# Substitution series of a nanobody against a staphylococcal SarA/SarZ/Rot-like regulator

The target was a *Staphylococcus* transcriptional regulator containing a SarA/SarZ/Rot-like helix-turn-helix domain.

Target sequence: MLTYQQRTTLGGVAMSEAINQLITTECQLSQIKHWLKATHQMNMEEFIILYKIHSVEKMSGKELRDTLHYEMKWNTSKIDVLIRKLYKKGLIAKQRSETDERQVFYLLDEGTA

Starting nanobody (VHH), numbered sequentially along the chain: QGQLVESGGGLVQPGGSLRLSCADAGDTFSIRIMAWYRQAPGKERELVARILPVGLLKYADFVKGRFTISRDNAKSTLYLQMNSLKPEDTAMYYCARVNGREDYKRYYYWGQGTRVTVSA

All structures and effects described here were predicted computationally, and none was tested by experiment.

## Round 1: K58Y/R106K

K58Y/R106K was predicted to bind far worse than the starting design, which remained the template. In the template, binder K58 (CDR2) formed a salt bridge with target D109, and binder R106 (CDR3) hydrogen-bonded to the target backbone at G90, L91 and L108. Tyrosine lacks the charge for the bridge, and lysine cannot reproduce arginine's planar array of donors. Either loss may have mattered, but the variant could not be placed reliably.

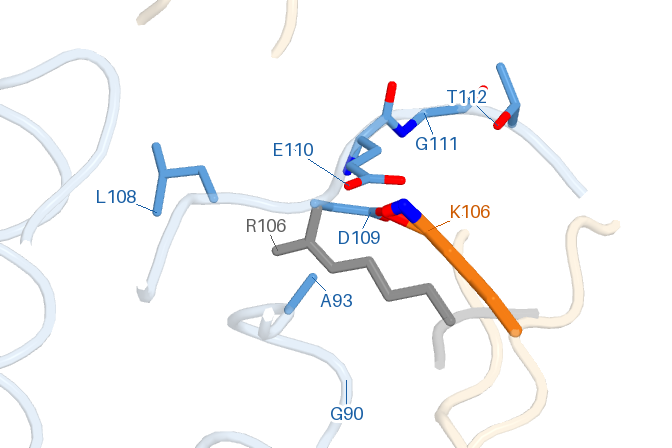
R106K beside target G90, L108, D109 and E110, with the old side chain in gray, the new one in orange and target residues in blue. Dashes in these pictures mark polar contacts in a single prediction; a bond that most other predictions lack is treated as absent in the text.

## Round 2: V98N/G100D

The predicted effect of V98N/G100D in CDR3 was neutral, and the template was kept. Binder N98 hydrogen-bonded to the backbone of target K89 and G90, which valine had only grazed, while position 100 stayed peripheral. Elsewhere, binder R32 and R50 lost hydrogen bonds and K58 lost its salt bridge, so gains and losses may have cancelled.

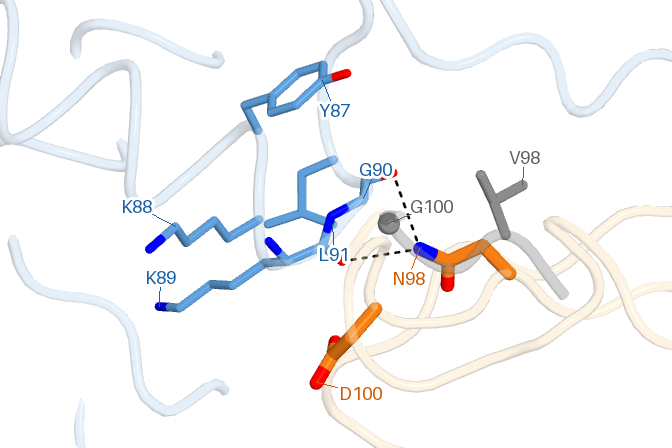
V98N/G100D alongside the target segment from Y87 to L91.

## Round 3: L56F/Y108S

L56F/Y108S underperformed the template by a wide margin in silico. Binder L56 (CDR2) had rested against target Y51 and H54, while binder Y108 (CDR3) had hydrogen-bonded to target E110 and contacted A113. No dependable pose emerged for the variant. Phenylalanine may have been too bulky for the first site, or serine too short for the second.

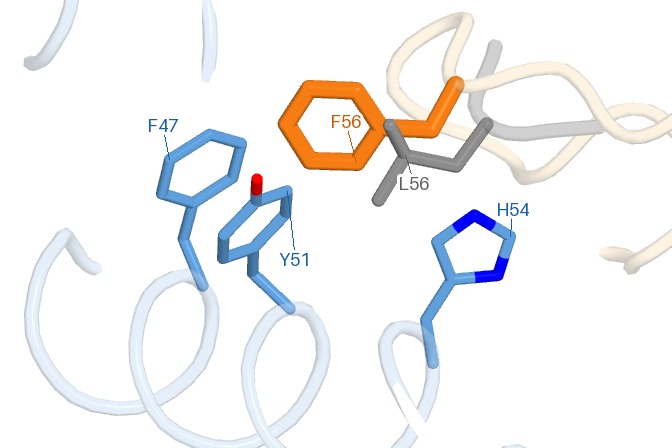
L56F with target F47, Y51 and H54.

## Round 4: L52F/R106F

The L52F/R106F variant was expected to be a weaker binder and was set aside. Both original residues, L52 in CDR2 and R106 in CDR3, had contacted target L108. A phenyl ring cannot donate arginine's hydrogen bonds and needs more room than leucine, but the variant's placement was too uncertain to confirm either explanation.

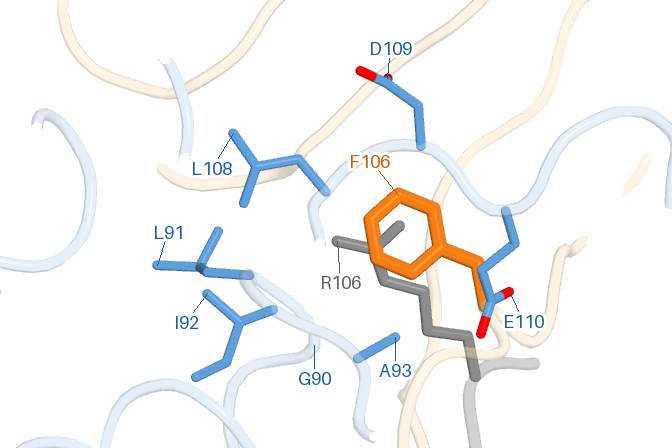
R106F superimposed on the template's pose, near target G90 to A93 and L108 to E110.

## Round 5: Y104G

With Y104G, the modelled interface improved, and the variant became the template. The CDR3 tyrosine had leaned on target Y87 and bonded to it through its backbone; glycine instead formed a main-chain hydrogen bond with target K94. Binder Y37, K58 and E102 gained packing against target T112, D109 and K88, respectively, although binder R106 lost its packing on target L108. The ring was apparently dispensable, and glycine's flexibility may have let the loop settle more favorably.

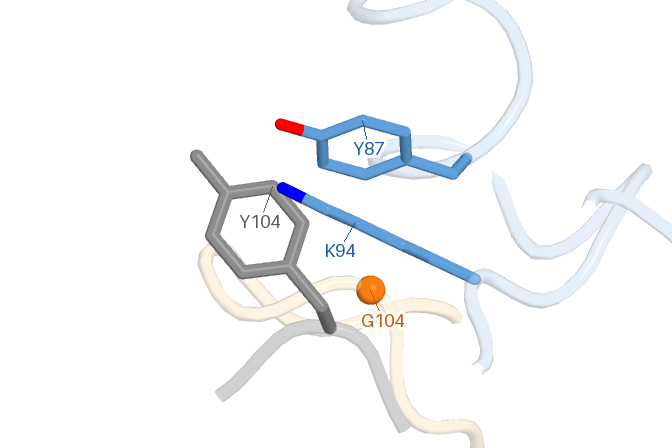
Y104G with target Y87 and K94.

## Round 6: R50Y

R50Y had a negative predicted effect and was not retained. This CDR2 position exchanged a salt bridge with target D109 for packing against target L108. Binder K58 and R106 also lost packing against target D109 and I92, respectively. As a single substitution, it suggested that a positive charge beside this acidic loop was worth more than an aromatic contact.

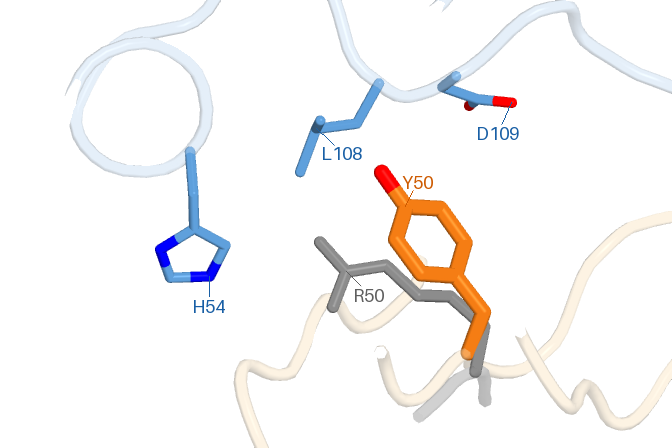
R50Y among target H54, L108 and D109.

## Round 7: L57E/G100P

L57E/G100P outperformed the template in silico and replaced it. Binder P100 packed against target K89, which glycine had merely brushed, whereas binder position 57 (CDR2) remained at the fringe of target H54. Binder R50 gained packing against target D109, though binder R32 and P53 lost hydrogen bonds. Proline may have stiffened CDR3 in a useful shape, but its contribution was not separated from that of L57E.

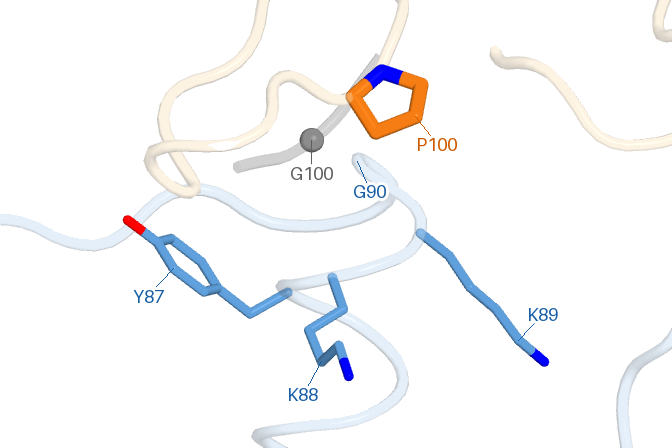
G100P next to target Y87, K88, K89 and G90.

## Round 8: E57T/G104D

E57T/G104D was predicted to bind worse, leaving the template unchanged. Binder position 57 stayed marginal, and D104 kept the backbone hydrogen bond to target Y87 that G104 made in this template. Binder V54 traded contact with target M42 for W35. These small differences did not clearly explain the decline; losing glycine's conformational freedom was one possibility.

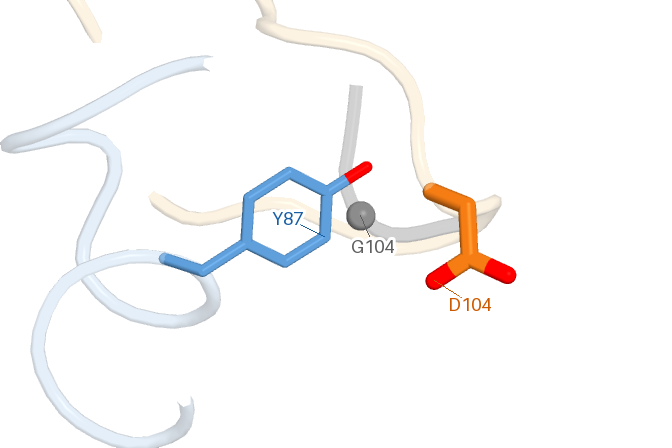
G104D beside target Y87.

## Round 9: E57T/R106M

The modelled interface deteriorated sharply with E57T/R106M, which was discarded. Binder M106 packed against target I92, A93 and D109, but lacked arginine's hydrogen bonds to the target backbone and its salt bridge with target E110. The pose shifted: binder T57 gained a backbone hydrogen bond to target H54, while binder S30 and I31 in CDR1 lost contacts with target H40. This was consistent with arginine helping to orient the whole nanobody, although E57T may have contributed.

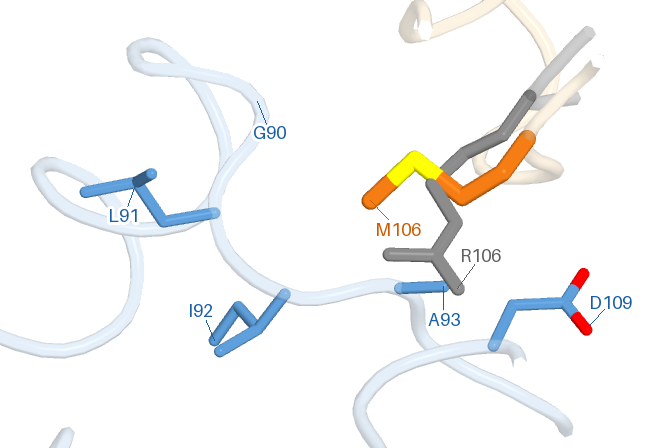
R106M near target G90 to A93 and D109, with the previous binder superimposed on the new pose.

## Round 10: I33G/V98H

I33G/V98H was expected to be a much weaker binder than the template. Binder I33 (CDR1) had packed against target L91, which glycine scarcely reached, and binder H98 engaged target G90 no more than valine had. Binder L52 and K58 also lost packing against target L108 and D109, respectively. Removing a hydrophobic side chain without compensation was a plausible cause, though the added bulk of histidine could not be excluded.

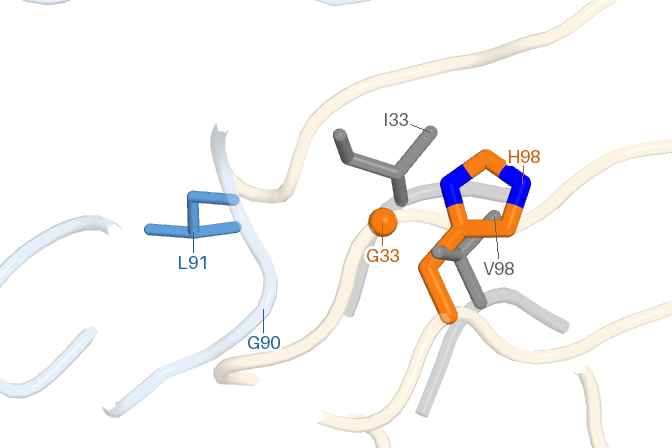
I33G/V98H with target G90 and L91.

## Round 11: E102R/G104D

For E102R/G104D, the predicted effect was strongly negative, and the template stood. Binder E102 had made no persistent target contact, and G104 had bonded through its backbone to target Y87. The variant yielded no trustworthy pose, leaving the cause unresolved. Arginine might have been repelled by nearby target K88, or aspartate might have restricted CDR3.

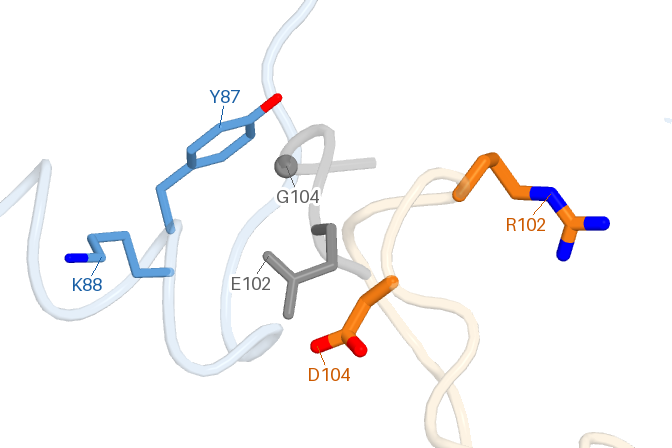
E102R/G104D overlaid on the template's pose, beside target Y87 and K88.

## Round 12: G104L/R106H

G104L/R106H substantially underperformed in silico and was dropped. Binder L104 preserved the backbone hydrogen bond to target Y87. Binder H106 contacted target Y87 and G90, giving up arginine's polar links to target G90, L108 and E110, perhaps because histidine is shorter and mostly uncharged. As in round 9, CDR1 lost contacts with target T39 and H40.

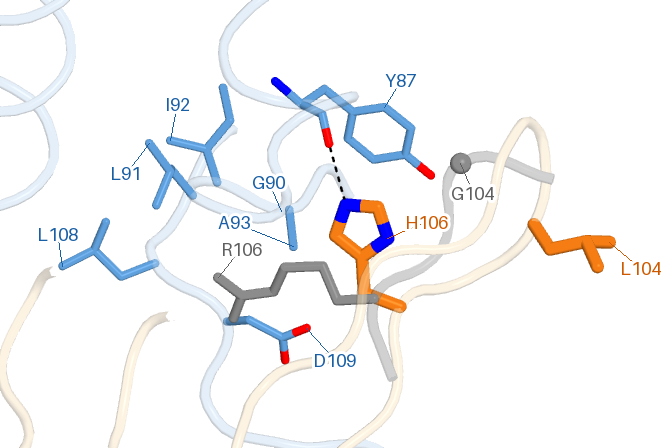
G104L/R106H with target Y87, G90 to A93, L108 and D109.

## Round 13: S30N/D103T

S30N/D103T was predicted to bind better and was adopted as the template. Binder N30 kept the backbone hydrogen bond to target H40 but lost serine's bond to target T39. In CDR3, D103 had skimmed target Y87, and T103 made no lasting contact. The gains lay elsewhere: binder R106 bonded to the backbone of target L91, and binder Y108 packed against target T112. The benefit therefore appeared indirect and could not be assigned to either substitution.

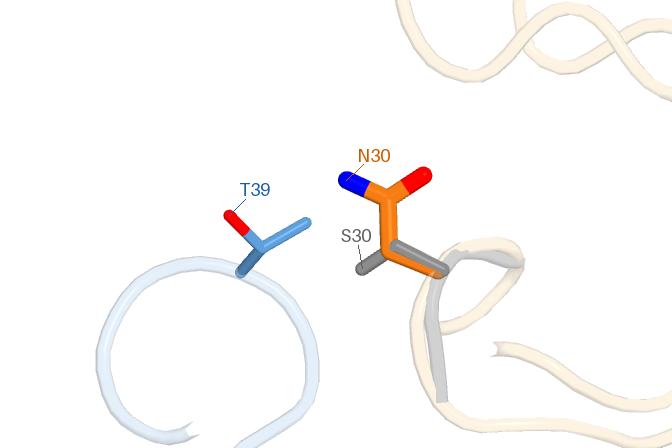
S30N beside target T39.

## Round 14: V54T/K58T

A much weaker binder was expected from V54T/K58T, so the template was retained. Binder V54 (CDR2) had nestled among target H40, M42 and F47, and binder K58 had formed salt bridges with target E57 and D109. The variant's binding mode was uncertain. Threonine would bring a hydroxyl into a largely nonpolar site at 54 and remove the charge at 58, and either could have been costly.

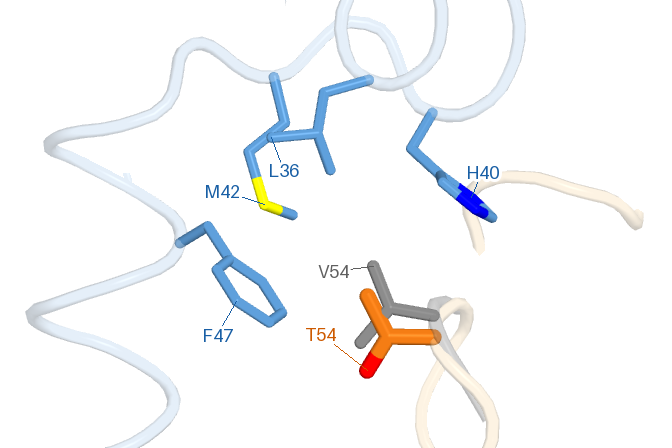
V54T among target L36, H40, M42 and F47.

## Round 15: I31V/L52F

With I31V/L52F, the modelled interface deteriorated greatly relative to the template. Binder V31 maintained the packing against target H40 and Q41, while binder F52 still contacted target L50 and L108 but no longer H54. Binder R50 lost its hydrogen bond to target H54, and binder K58 its salt bridge with target D109. The larger ring may have disturbed these CDR2 neighbors, although L52F was never examined alone.

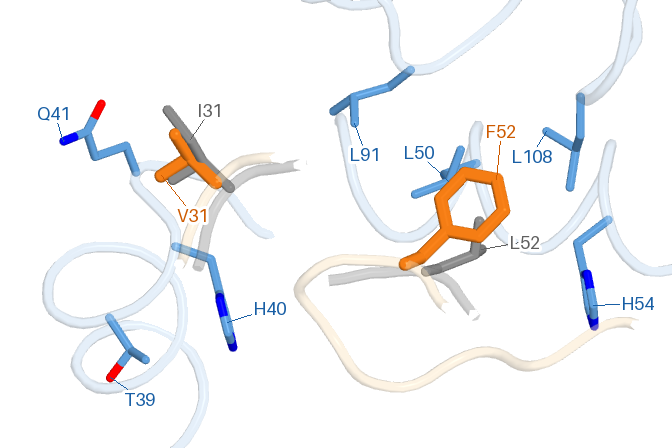
I31V/L52F with target H40, Q41, L50, H54 and L108.

## Round 16: L56Y

L56Y was predicted to bind far worse and was not carried forward. Tyrosine packed against target Y51 and H54, as leucine had. However, binder R50 and K58 both lost their salt bridges with target D109, and binder R101 replaced G104 in hydrogen-bonding to target Y87. The site seemed to accept a ring only at the expense of nearby charge pairs, a reading compatible with the L56F-containing variant of round 3.

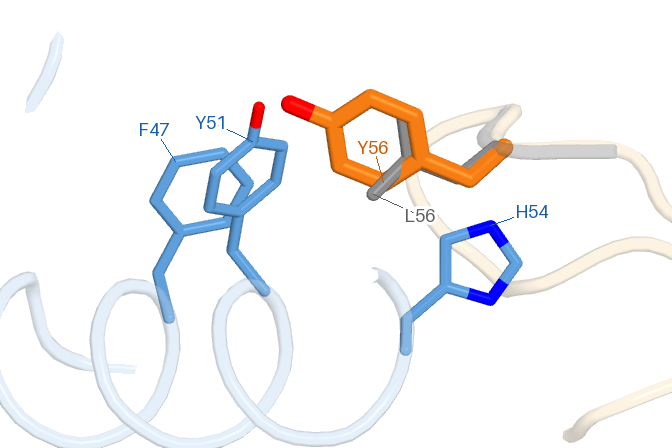
L56Y next to target F47, Y51 and H54.

## Round 17: N30S/R106L

In silico, N30S/R106L heavily underperformed the template. Binder L106 touched target A93 and L108 but made none of arginine's polar interactions. The restored binder S30 had no stable contact, and I31 came away from target H40 and Q41. Because serine had engaged the target in earlier templates, the loss of arginine was the likelier cause, though it was not isolated.

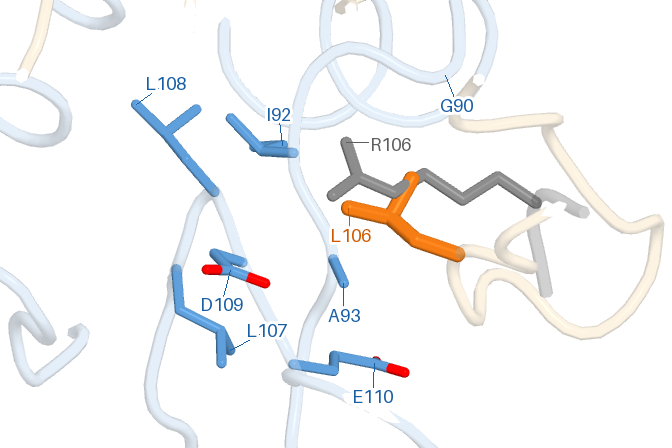
R106L near target G90, I92, A93 and L107 to E110.

## Round 18: V98A/P100D

The predicted effect of V98A/P100D was negative, and the template was kept. Binder A98 lost valine's faint contact with target G90, while binder D100 still packed against target K89 without forming a salt bridge. Binder R101 gained hydrogen bonds to target Y87 and K88, but binder G104 and R106 lost theirs to target Y87 and L91, respectively. Losing proline's rigidity or valine's bulk may have let CDR3 rearrange unfavorably.

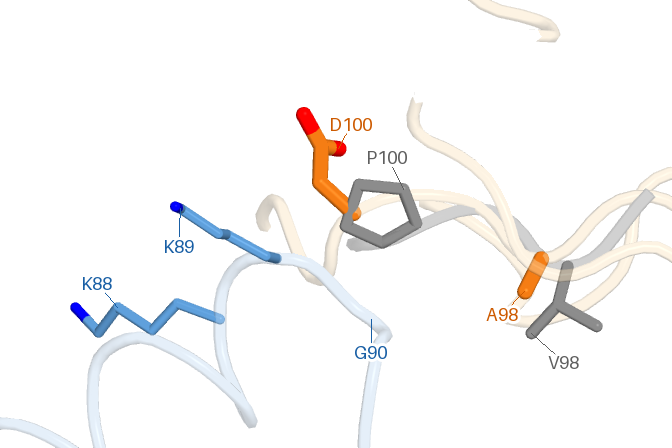
V98A/P100D alongside target K88, K89 and G90.

## Final design and interface preferences

The best design was the round 13 template, carrying S30N/L57E/G100P/D103T/Y104G. It had a confidently modelled interface and was predicted to bind far better than the starting nanobody.

Final sequence: QGQLVESGGGLVQPGGSLRLSCADAGDTFNIRIMAWYRQAPGKERELVARILPVGLEKYADFVKGRFTISRDNAKSTLYLQMNSLKPEDTAMYYCARVNPRETGKRYYYWGQGTRVTVSA

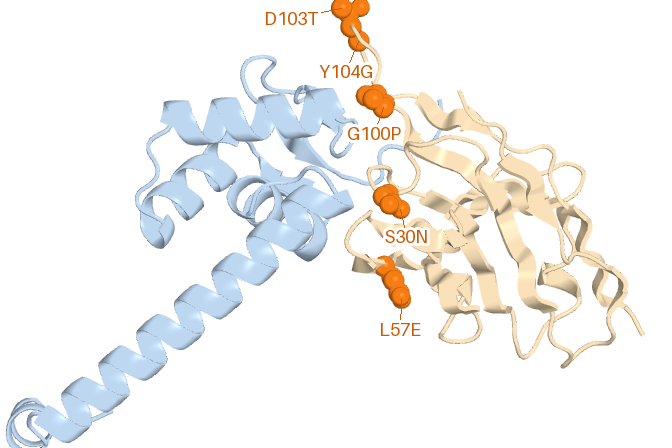
The final complex, with the target in pale blue, the binder in pale orange and side chains differing from the start as orange spheres.

The predictions favored positive side chains facing the target's acidic loop: binder R50 and K58 at target D109, and binder R106 at target E110, where it also bonded to the target backbone at G90, L91 and L108. Every variant replacing one of these fared worse, although only R50 was changed alone.

They also favored aliphatic packing, with binder I31 on target H40 and Q41, I33 on target L91, L52 on target L50 and L108, V54 on target M42 and F47, and L56 on target Y51 and H54. In CDR3, glycine was preferred to tyrosine at 104, while binder P100 with E57, and T103 with N30, were supported only as pairs.

The predictions disfavored tyrosine at binder positions 50 and 56. On the less direct evidence of paired substitutions, they also argued against phenylalanine at 52 or 56, glycine at 33, threonine at 54, aspartate or leucine at 104, and every replacement tried for R106, including lysine.